# Reading a minibinder's interface with an SCP2 domain-containing protein

The starting design is an 89-residue minibinder that lays its strands across a largely strand-built face of its target, an SCP2 domain-containing protein from Pseudomonadaceae. Every structure and binding effect here is computed, not measured.

Target sequence: MENHSTPLGPIPAHLVREAVAKKTGLGWVVEFNVATWLNLAVRDDTAIALKISYLDGEKPREVLVDKGNIFGAQRILLCGIARLGVNQKLEAMSLSLETRAPIQSLLVEELFVQAVERQSEKKNGTRRSR

Starting binder sequence: GIKIELENLPEIPKEVLEVIKETVKDLQKKYPNADIEVAIKQKSENEIAVHIRAEEGGEKEATMIYFMKEDGKFVIYAQGDHITLKKNQ

Predicted starting complex, target first:
């Protein structure tokens, strides 16, 4: 995906601190339920991706949340479960849009970010905060 | 009115529809004259995202529900309620 990044801003620190890491076969993972309704306009039709950039300790990392296509002026929902691999500690997170062409106008109608905690893991008494 | 938008999903699974009906019913009790928007997006064979918003006279309430398929049935994996976050993201 090329090459125009539009920041949507940092995720509030309290949401980052509340995140619960889960052990997997490949290490620790933090999951977030993410959604945004966008009103935007592009001159040229373009692919669009919603991405999270984050710090794992000092190491910058990035994950894709969702992707789609934008045609002219439209309203679009981008949403998904972001799965963040964390070897050290989740320190900071931010959201951005990535497109192949500049966005002419952007209104963020809604932005939703929530750390995921499954009920079956909580019911089993396993809760990990790292 | 109630408006339903579907993305990549020709039919709504029964268990997902039941959660949507219950959520809409609860919103209608709280906002009897609301316009309700339901957006349903199939993310993959095993994942469905649902956004439901009620709007009544400038008041807005929304919920985001994410389903994953377990043993052939979609179950709620994550659910949250929020009012619009426009500027201090």
């Amino acid at each position: 995906m090329e090459n125009h990044s539009t920041p949507l801003g940092p995720i509030p620190a309290h949401l980052v601190r509340e995140a619960v890491a889960k052990k997997t076969g490949l290490g620790w993972v933090v999951e977030f339920n993410v959604a945004t309704w966008l009103n935007l306009a592009v001159r040229d039709d373009t692919a669009i991706a919603l991405k999270i950039s984050y710090l794992d300790g000092e190491k910058p990392r990035e994950v894709l949340v969702d992707k789609g296509n934008i045609f002219g002026a439209q309203r679009i929902l981008l949403c998904g479960i972001a799965r963040l691999g964390v070897n050290q500690k989740l320190e900071a997170m931010s959201l951005s849009l990535e497109t192949r062409a500049p966005i002419q106008s952007l209104l963020v109608e809604e932005l939703f970010v929530q750390a995921v905690e499954r009920q079956s893991e909580k019911k089993n008494g396993t809760r990990r905060s790292r | 009115g109630i408006k339903i938008e579907l993305e990549n999903l020709p039919e709504i699974p029964k268990e997902v529809l039941e959660v949507i009906k219950e959520t809409v019913k609860d919103l209608q009790k709280k906002y009897p004259n609301a316009d309700i928007e339901v957006a349903i997006k199939q993310k993959s064979e095993n994942e469905i995202a649902v956004h439901i918003r009620a709007e009544e006279g400038g008041e807005k309430e929304a919920t985001m529900i994410y389903f994953m398929k377990e043993d052939g049935k979609f179950v709620i994996y994550a659910q949250g309620d929020h009012i619009t976050l426009k500027k201090n993201q």

On binder strand 2, E37 forms a salt bridge with target R75, while the binder's K41 and K43 pair with target D66 and hydrogen-bond to the target backbone. Binder A39 rests against target W37. On strand 3, binder H51 hydrogen-bonds to target W37 and E110, and binder R53 pairs with target E109 and E110, close to the like charge of target R75.

On strand 4, binder M64 lies against target A35, C79 and F112, and binder Y66 covers target G80 and I81. On strand 5, binder Y77 meets target E31, I81 and R118, and binder A78 touches target N33 and V116.

Each variant makes substitutions in the running best, initially this binder, and is compared with it.

## A78P

Q: In which direction does A78P shift affinity for the target?

A: Downward; predicted affinity drops sharply. Proline keeps alanine's contact with target V116 but loses N33. The pose shifts, parting binder M64 from target F112 and binder Y77 from target R118. Proline restricts the backbone and lacks an amide hydrogen, so it probably distorts strand 5.

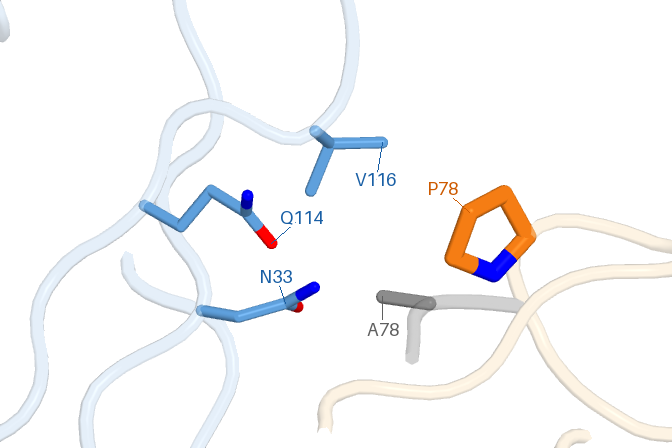
A78P near target N33, Q114 and V116, with the old side chain gray, the new one orange and target residues blue. Only one of the repeated predictions is pictured each time, with dashes for its possible hydrogen bonds; the text goes by what most predictions agree on, which may be fewer bonds.

## H82F

Q: How would you characterise the effect of H82F on binding?

A: Unfavourable: modelled binding suffers. The strand 5 histidine only grazes target F112, and phenylalanine finds no lasting partner. As the pose shifts, binder Y66 gains hydrogen bonds while binder Y77 stops resting against target E31. Added hydrophobicity seems of little use without a surface to cover.

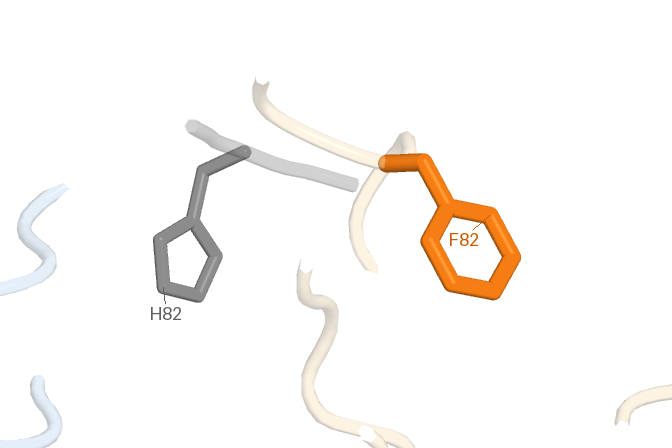
H82F, with the old binder laid onto the new pose and no target residue near enough to draw.

## K43R

Q: After K43R, does the binder bind more or less avidly?

A: Less avidly, the prediction suggests. Arginine preserves lysine's salt bridge to target D66 and hydrogen bond to the C79 backbone, and also reaches target V65 and G80. The added contacts do not explain the decline, though the pose shifts, perhaps to accommodate the bulkier group.

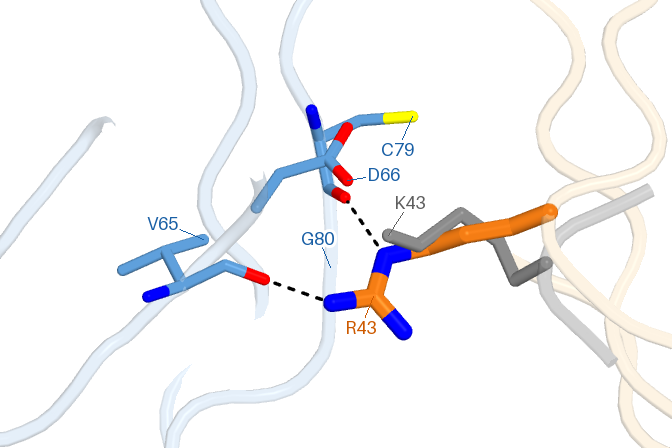
K43R beside target V65, D66, C79 and G80.

## E47K, A62D and Y66F

Q: Does the variant with E47K, A62D and Y66F hold the target more tightly?

A: Seemingly not; its predicted grip loosens greatly, and it cannot be placed reliably on the target. Beforehand, binder E47 has no stable contact, A62 brushes target E110, and binder Y66 covers target G80 and I81. Aspartate might repel target E110, but the substitutions' effects cannot be separated.

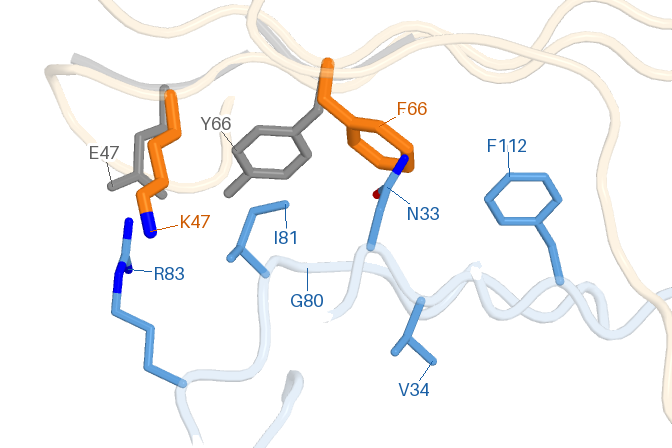
Y66F and E47K laid onto the earlier design's pose, with target N33, G80 and I81 among the residues drawn.

## E37L

Q: Does E37L compromise binding relative to the running best?

A: Yes, predicted binding is badly compromised. Glutamate's salt bridge to target R75 gives way to glancing contact with target W37 and R75, and the pose shifts. Leucine cannot answer arginine's charge, which is the likely cost.

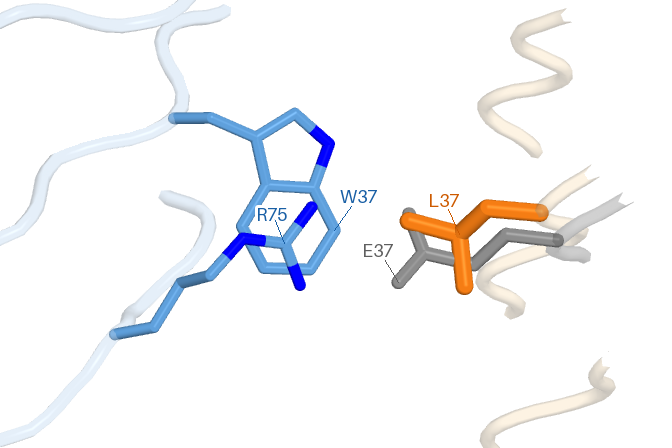
E37L beside target W37 and R75.

## L85S

Q: Which way does L85S move affinity for the target?

A: Upward; affinity is predicted to rise, and L85S joins the running best. The strand 5 leucine only skims target E110 and L111, and serine makes no lasting contact. The contacts do not explain the gain, although a small polar residue may suit a position with little to bury.

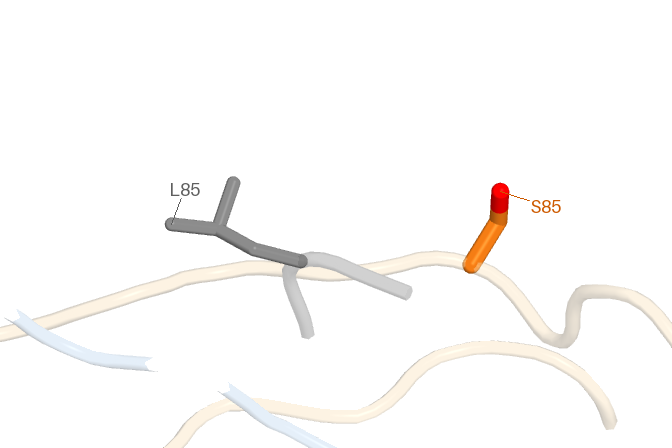
L85S, with the old binder laid onto the new pose and no target residue within drawing range.

## M64E

Q: What effect does M64E have on binding?

A: A very unfavourable one: computed binding suffers greatly. Glutamate still touches target A35 and F112 but loses C79 and sits near the negative charge of target E110. Binder H51 also loses its hydrogen bond to target W37. A carboxylate probably fits poorly on the nonpolar patch that methionine covers.

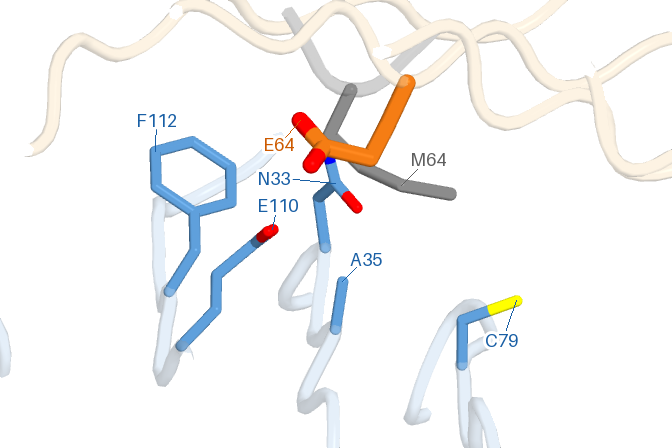
M64E among target N33, A35, C79, E110 and F112.

## T63H, I65Y and Q79V

Q: With T63H, I65Y and Q79V, is binding more or less avid?

A: Far less avid, as modelled. Binder positions 63 and 65 have no stable target contact before or after. Binder position 79 trades its backbone hydrogen bond to target Q114 for one to the backbone of target E117. The pose shifts, and binder Y77 loses target E31 and V116, which may matter more than the new bond.

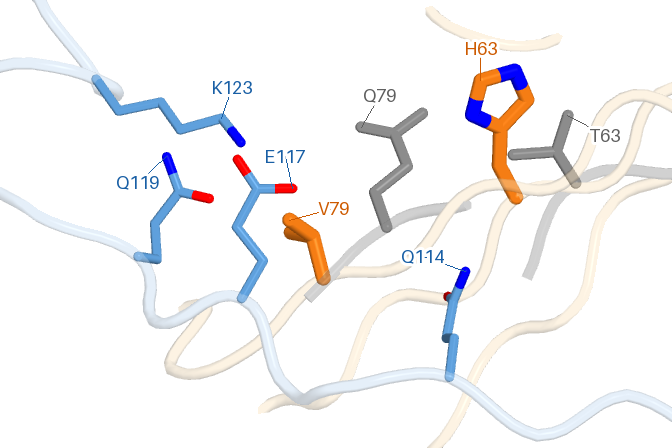
Q79V and T63H with target Q114, E117, Q119 and K123.

## I65Y

Q: Does I65Y alone give a tighter hold on the target?

A: Seemingly not; the modelled grip is much looser. Neither side chain engages the target, yet binder Y77 again loses target E31 and V116, even as binder Y66 gains hydrogen bonds. The larger ring may disturb the binder's own packing, and could be enough to account for the previous variant's decline.

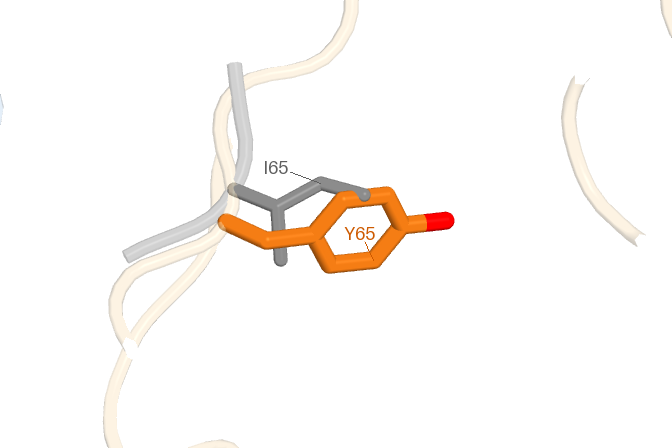
I65Y, with no target residue close enough to show.

## I65Y, A78P and T84Y

Q: Do I65Y, A78P and T84Y together compromise binding?

A: Yes, severely in the prediction, and no dependable bound arrangement emerges. Of the original residues, only binder A78 steadily touches the target. I65Y and A78P have each fared badly alone, and T84Y, whose own effect is unknown, does not rescue them.

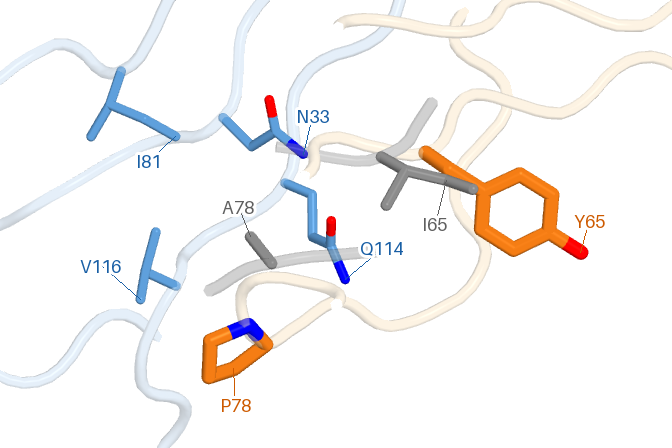
A78P and I65Y with target N33, I81, Q114 and V116.

## H51F, T63H and G80A

Q: In which direction do H51F, T63H and G80A shift affinity?

A: Upward; computed affinity rises, and all three join L85S in the running best. Binder F51 gives up histidine's hydrogen bonds to target W37 and E110, but still lies against both and adds target F112. Binder A80 settles onto target F112 and Q114, which glycine only grazes, while binder H63 has no lasting contact.

Elsewhere, binder K60 gains a salt bridge to target E110, binder M68 meets target I81, and binder K43 leans on target C79. Fuller nonpolar coverage around target F112 is a plausible reason for the gain, but no single substitution can take the credit.

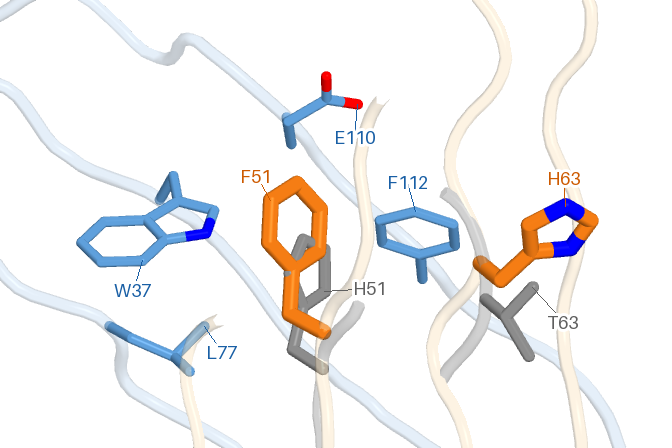
H51F and T63H with target W37, L77, E110 and F112.

## R53K, A78D and Q79F

Q: How would you describe the effect of R53K, A78D and Q79F?

A: Unfavourable: binding is expected to suffer. Lysine keeps arginine's salt bridge to target E110, and aspartate hydrogen-bonds to target N33, which alanine simply touches. However, the pose shifts, binder position 79 loses its backbone hydrogen bond to target Q114, and binder M68 leaves target I81. Those losses may outweigh the gains.

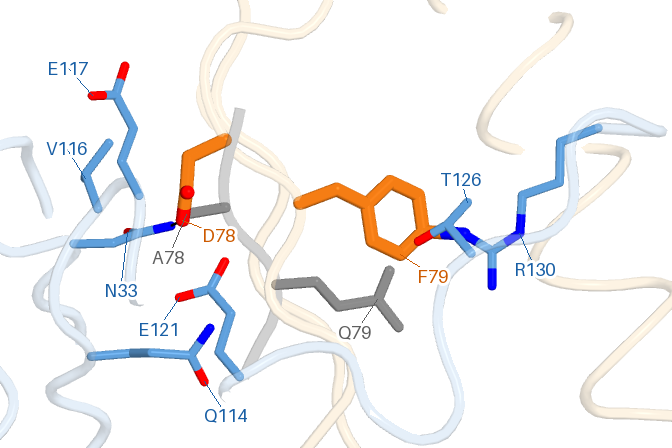
A78D and Q79F with target residues including N33, Q114, V116 and T126.

## A78P on the updated running best

Q: In this background, does A78P make the binder bind more or less avidly?

A: Much less avidly, by prediction. Proline loses alanine's contact with target N33 and only brushes V116. Next along the strand, binder Q79 loses its bond to target Q114 and binder A80 leaves target F112, again suggesting that proline bends strand 5 out of place.

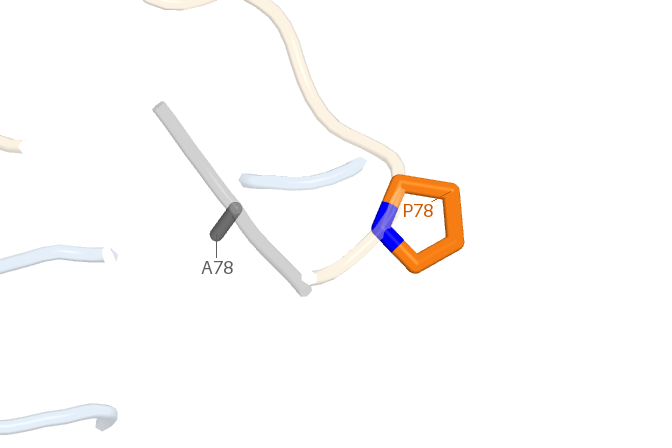
A78P, with the old binder laid onto the new pose and no target residue near enough to appear.

## K43A, A62G and Q79S

Q: Does the variant with K43A, A62G and Q79S hold on more tightly?

A: Seemingly not; its computed grip weakens greatly. Alanine loses lysine's salt bridge to target D66 and hydrogen bond to the C79 backbone. Binder position 79 loses its backbone bond to target Q114, while binder position 62 stays marginal. The missing polar links probably matter, though their shares are unclear.

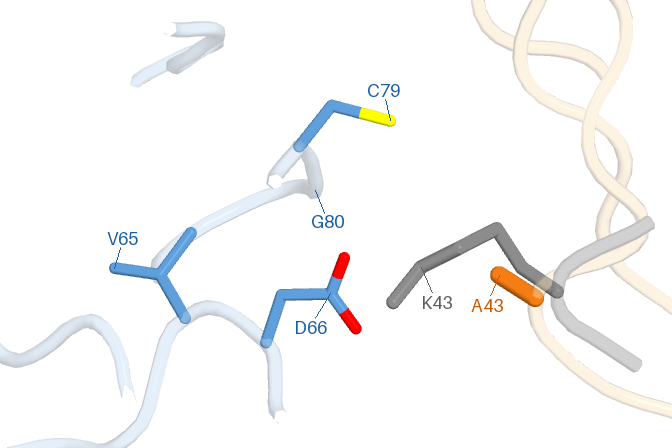
K43A beside target V65, D66, C79 and G80.

## Y77Q

Q: Does Y77Q compromise binding relative to the running best?

A: Yes, modelled binding falls steeply. Tyrosine hydrogen-bonds to target E31 and nestles against target E31, I81, V116 and R118, whereas glutamine makes only faint contacts. Glutamine can form hydrogen bonds too, but apparently cannot replace the ring's reach and broad surface.

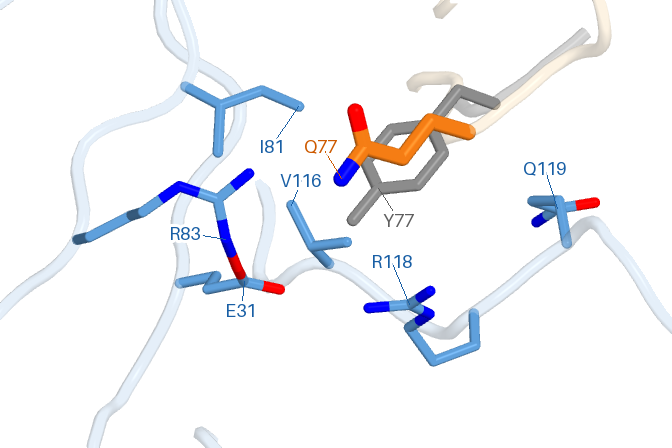
Y77Q among target residues including E31, I81, V116 and R118.

## M64E on the updated running best

Q: Which way does M64E shift affinity in this background?

A: Downward; predicted affinity drops a long way. Of methionine's partners, target A35, C79 and F112, glutamate retains only A35. This time no close approach to target E110 appears, so a charge on a nonpolar patch explains both results better than repulsion alone.

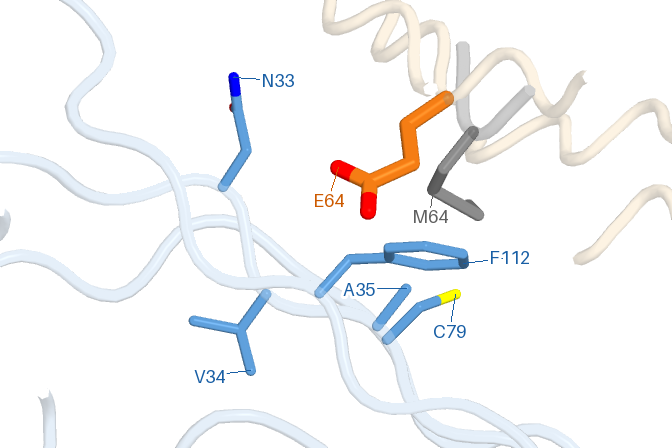
M64E with target N33, V34, A35, C79 and F112.

## K43G

Q: What is the effect of K43G on binding?

A: Strongly unfavourable in the prediction. Glycine loses lysine's links to target D66 and C79, and farther off, binder M68 leaves target I81 and binder A80 leaves target Q114. Glycine may also loosen strand 2. Alongside the alanine and arginine variants, this suggests that lysine's charge and shape both count.

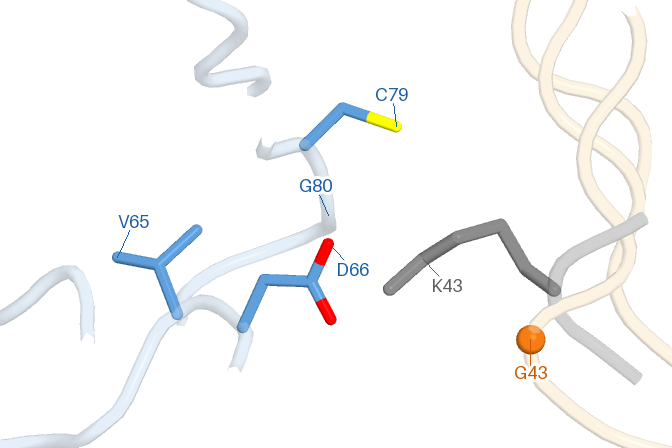
K43G next to target V65, D66, C79 and G80.

## E5Y, E37D and R53Y

Q: After E5Y, E37D and R53Y, does the binder bind more or less avidly?

A: Far less avidly, as computed. Binder D37 keeps its charge but loses the salt bridge to target R75, perhaps because it is shorter. Binder Y53 replaces a salt bridge to target E110 with a hydrogen bond and close contact, binder position 5 stays peripheral, and the pose shifts. The lost charge pairs are plausible causes, though neither is isolated here.

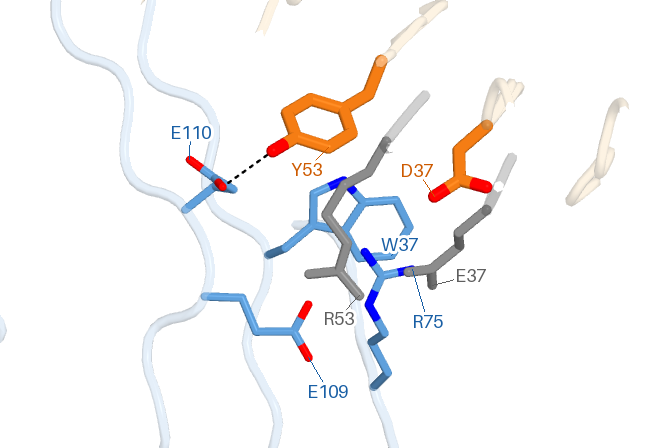
R53Y and E37D with target W37, R75, E109 and E110.

## F51Y, R53K and A78D

Q: Does the variant with F51Y, R53K and A78D grip the target more tightly?

A: Seemingly not; its predicted hold is much weaker. Binder Y51 hydrogen-bonds to target E110 and touches W37 and L77, but loses target F112. Binder K53 keeps the salt bridge to target E110, while binder position 78 moves from target N33 to I81 as the pose shifts. R53K and A78D also appear together in an earlier decline, so F51Y cannot be blamed alone.

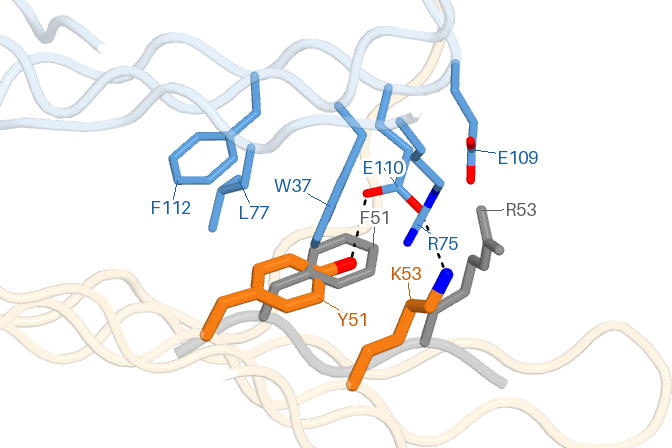
F51Y and R53K with target W37, R75, L77, E109, E110 and F112.

## The overall best design

The best design carries H51F, T63H, G80A and L85S. It is predicted to bind far better than the starting design, and its interface is modelled with confidence.

Final binder sequence: GIKIELENLPEIPKEVLEVIKETVKDLQKKYPNADIEVAIKQKSENEIAVFIRAEEGGEKEAHMIYFMKEDGKFVIYAQADHITSKKNQ

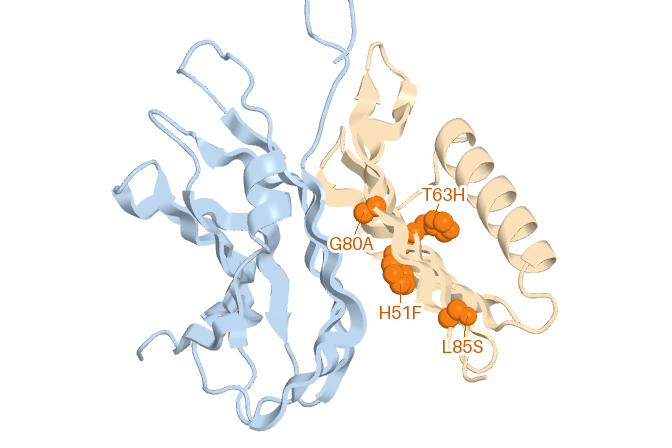
The whole final complex, with the target pale blue, the binder pale orange and side chains that differ from the start as orange spheres.

## What this target wants from a binder

The predictions favor nonpolar side chains over the target's A35, W37, C79 and F112. The binder supplies methionine at 64, phenylalanine at 51 and alanine at 80, although the last two are supported only as part of a combined change. Binder position 77 is best served by tyrosine, which covers target I81, V116 and R118 while hydrogen-bonding to target E31. Binder Y66 and M68 add to the cover over target I81.

Around this patch, the predictions favor complementary charges with suitable reach: binder E37 for target R75, and binder K43 for target D66 and the C79 backbone. Binder K41 also pairs with target D66, and binder R53 and K60 with target E110, though none is varied alone. At the binder's peripheral position 85, serine is preferred to leucine.

On the binder, the predictions argue against a negative charge at 64, proline at 78, loss of the ring at 77 or the charge at 37, and shrinking or enlarging K43. They also disfavor tyrosine at 65 and phenylalanine at 82, where side chains with little or no target contact still appear to alter the rest of the interface.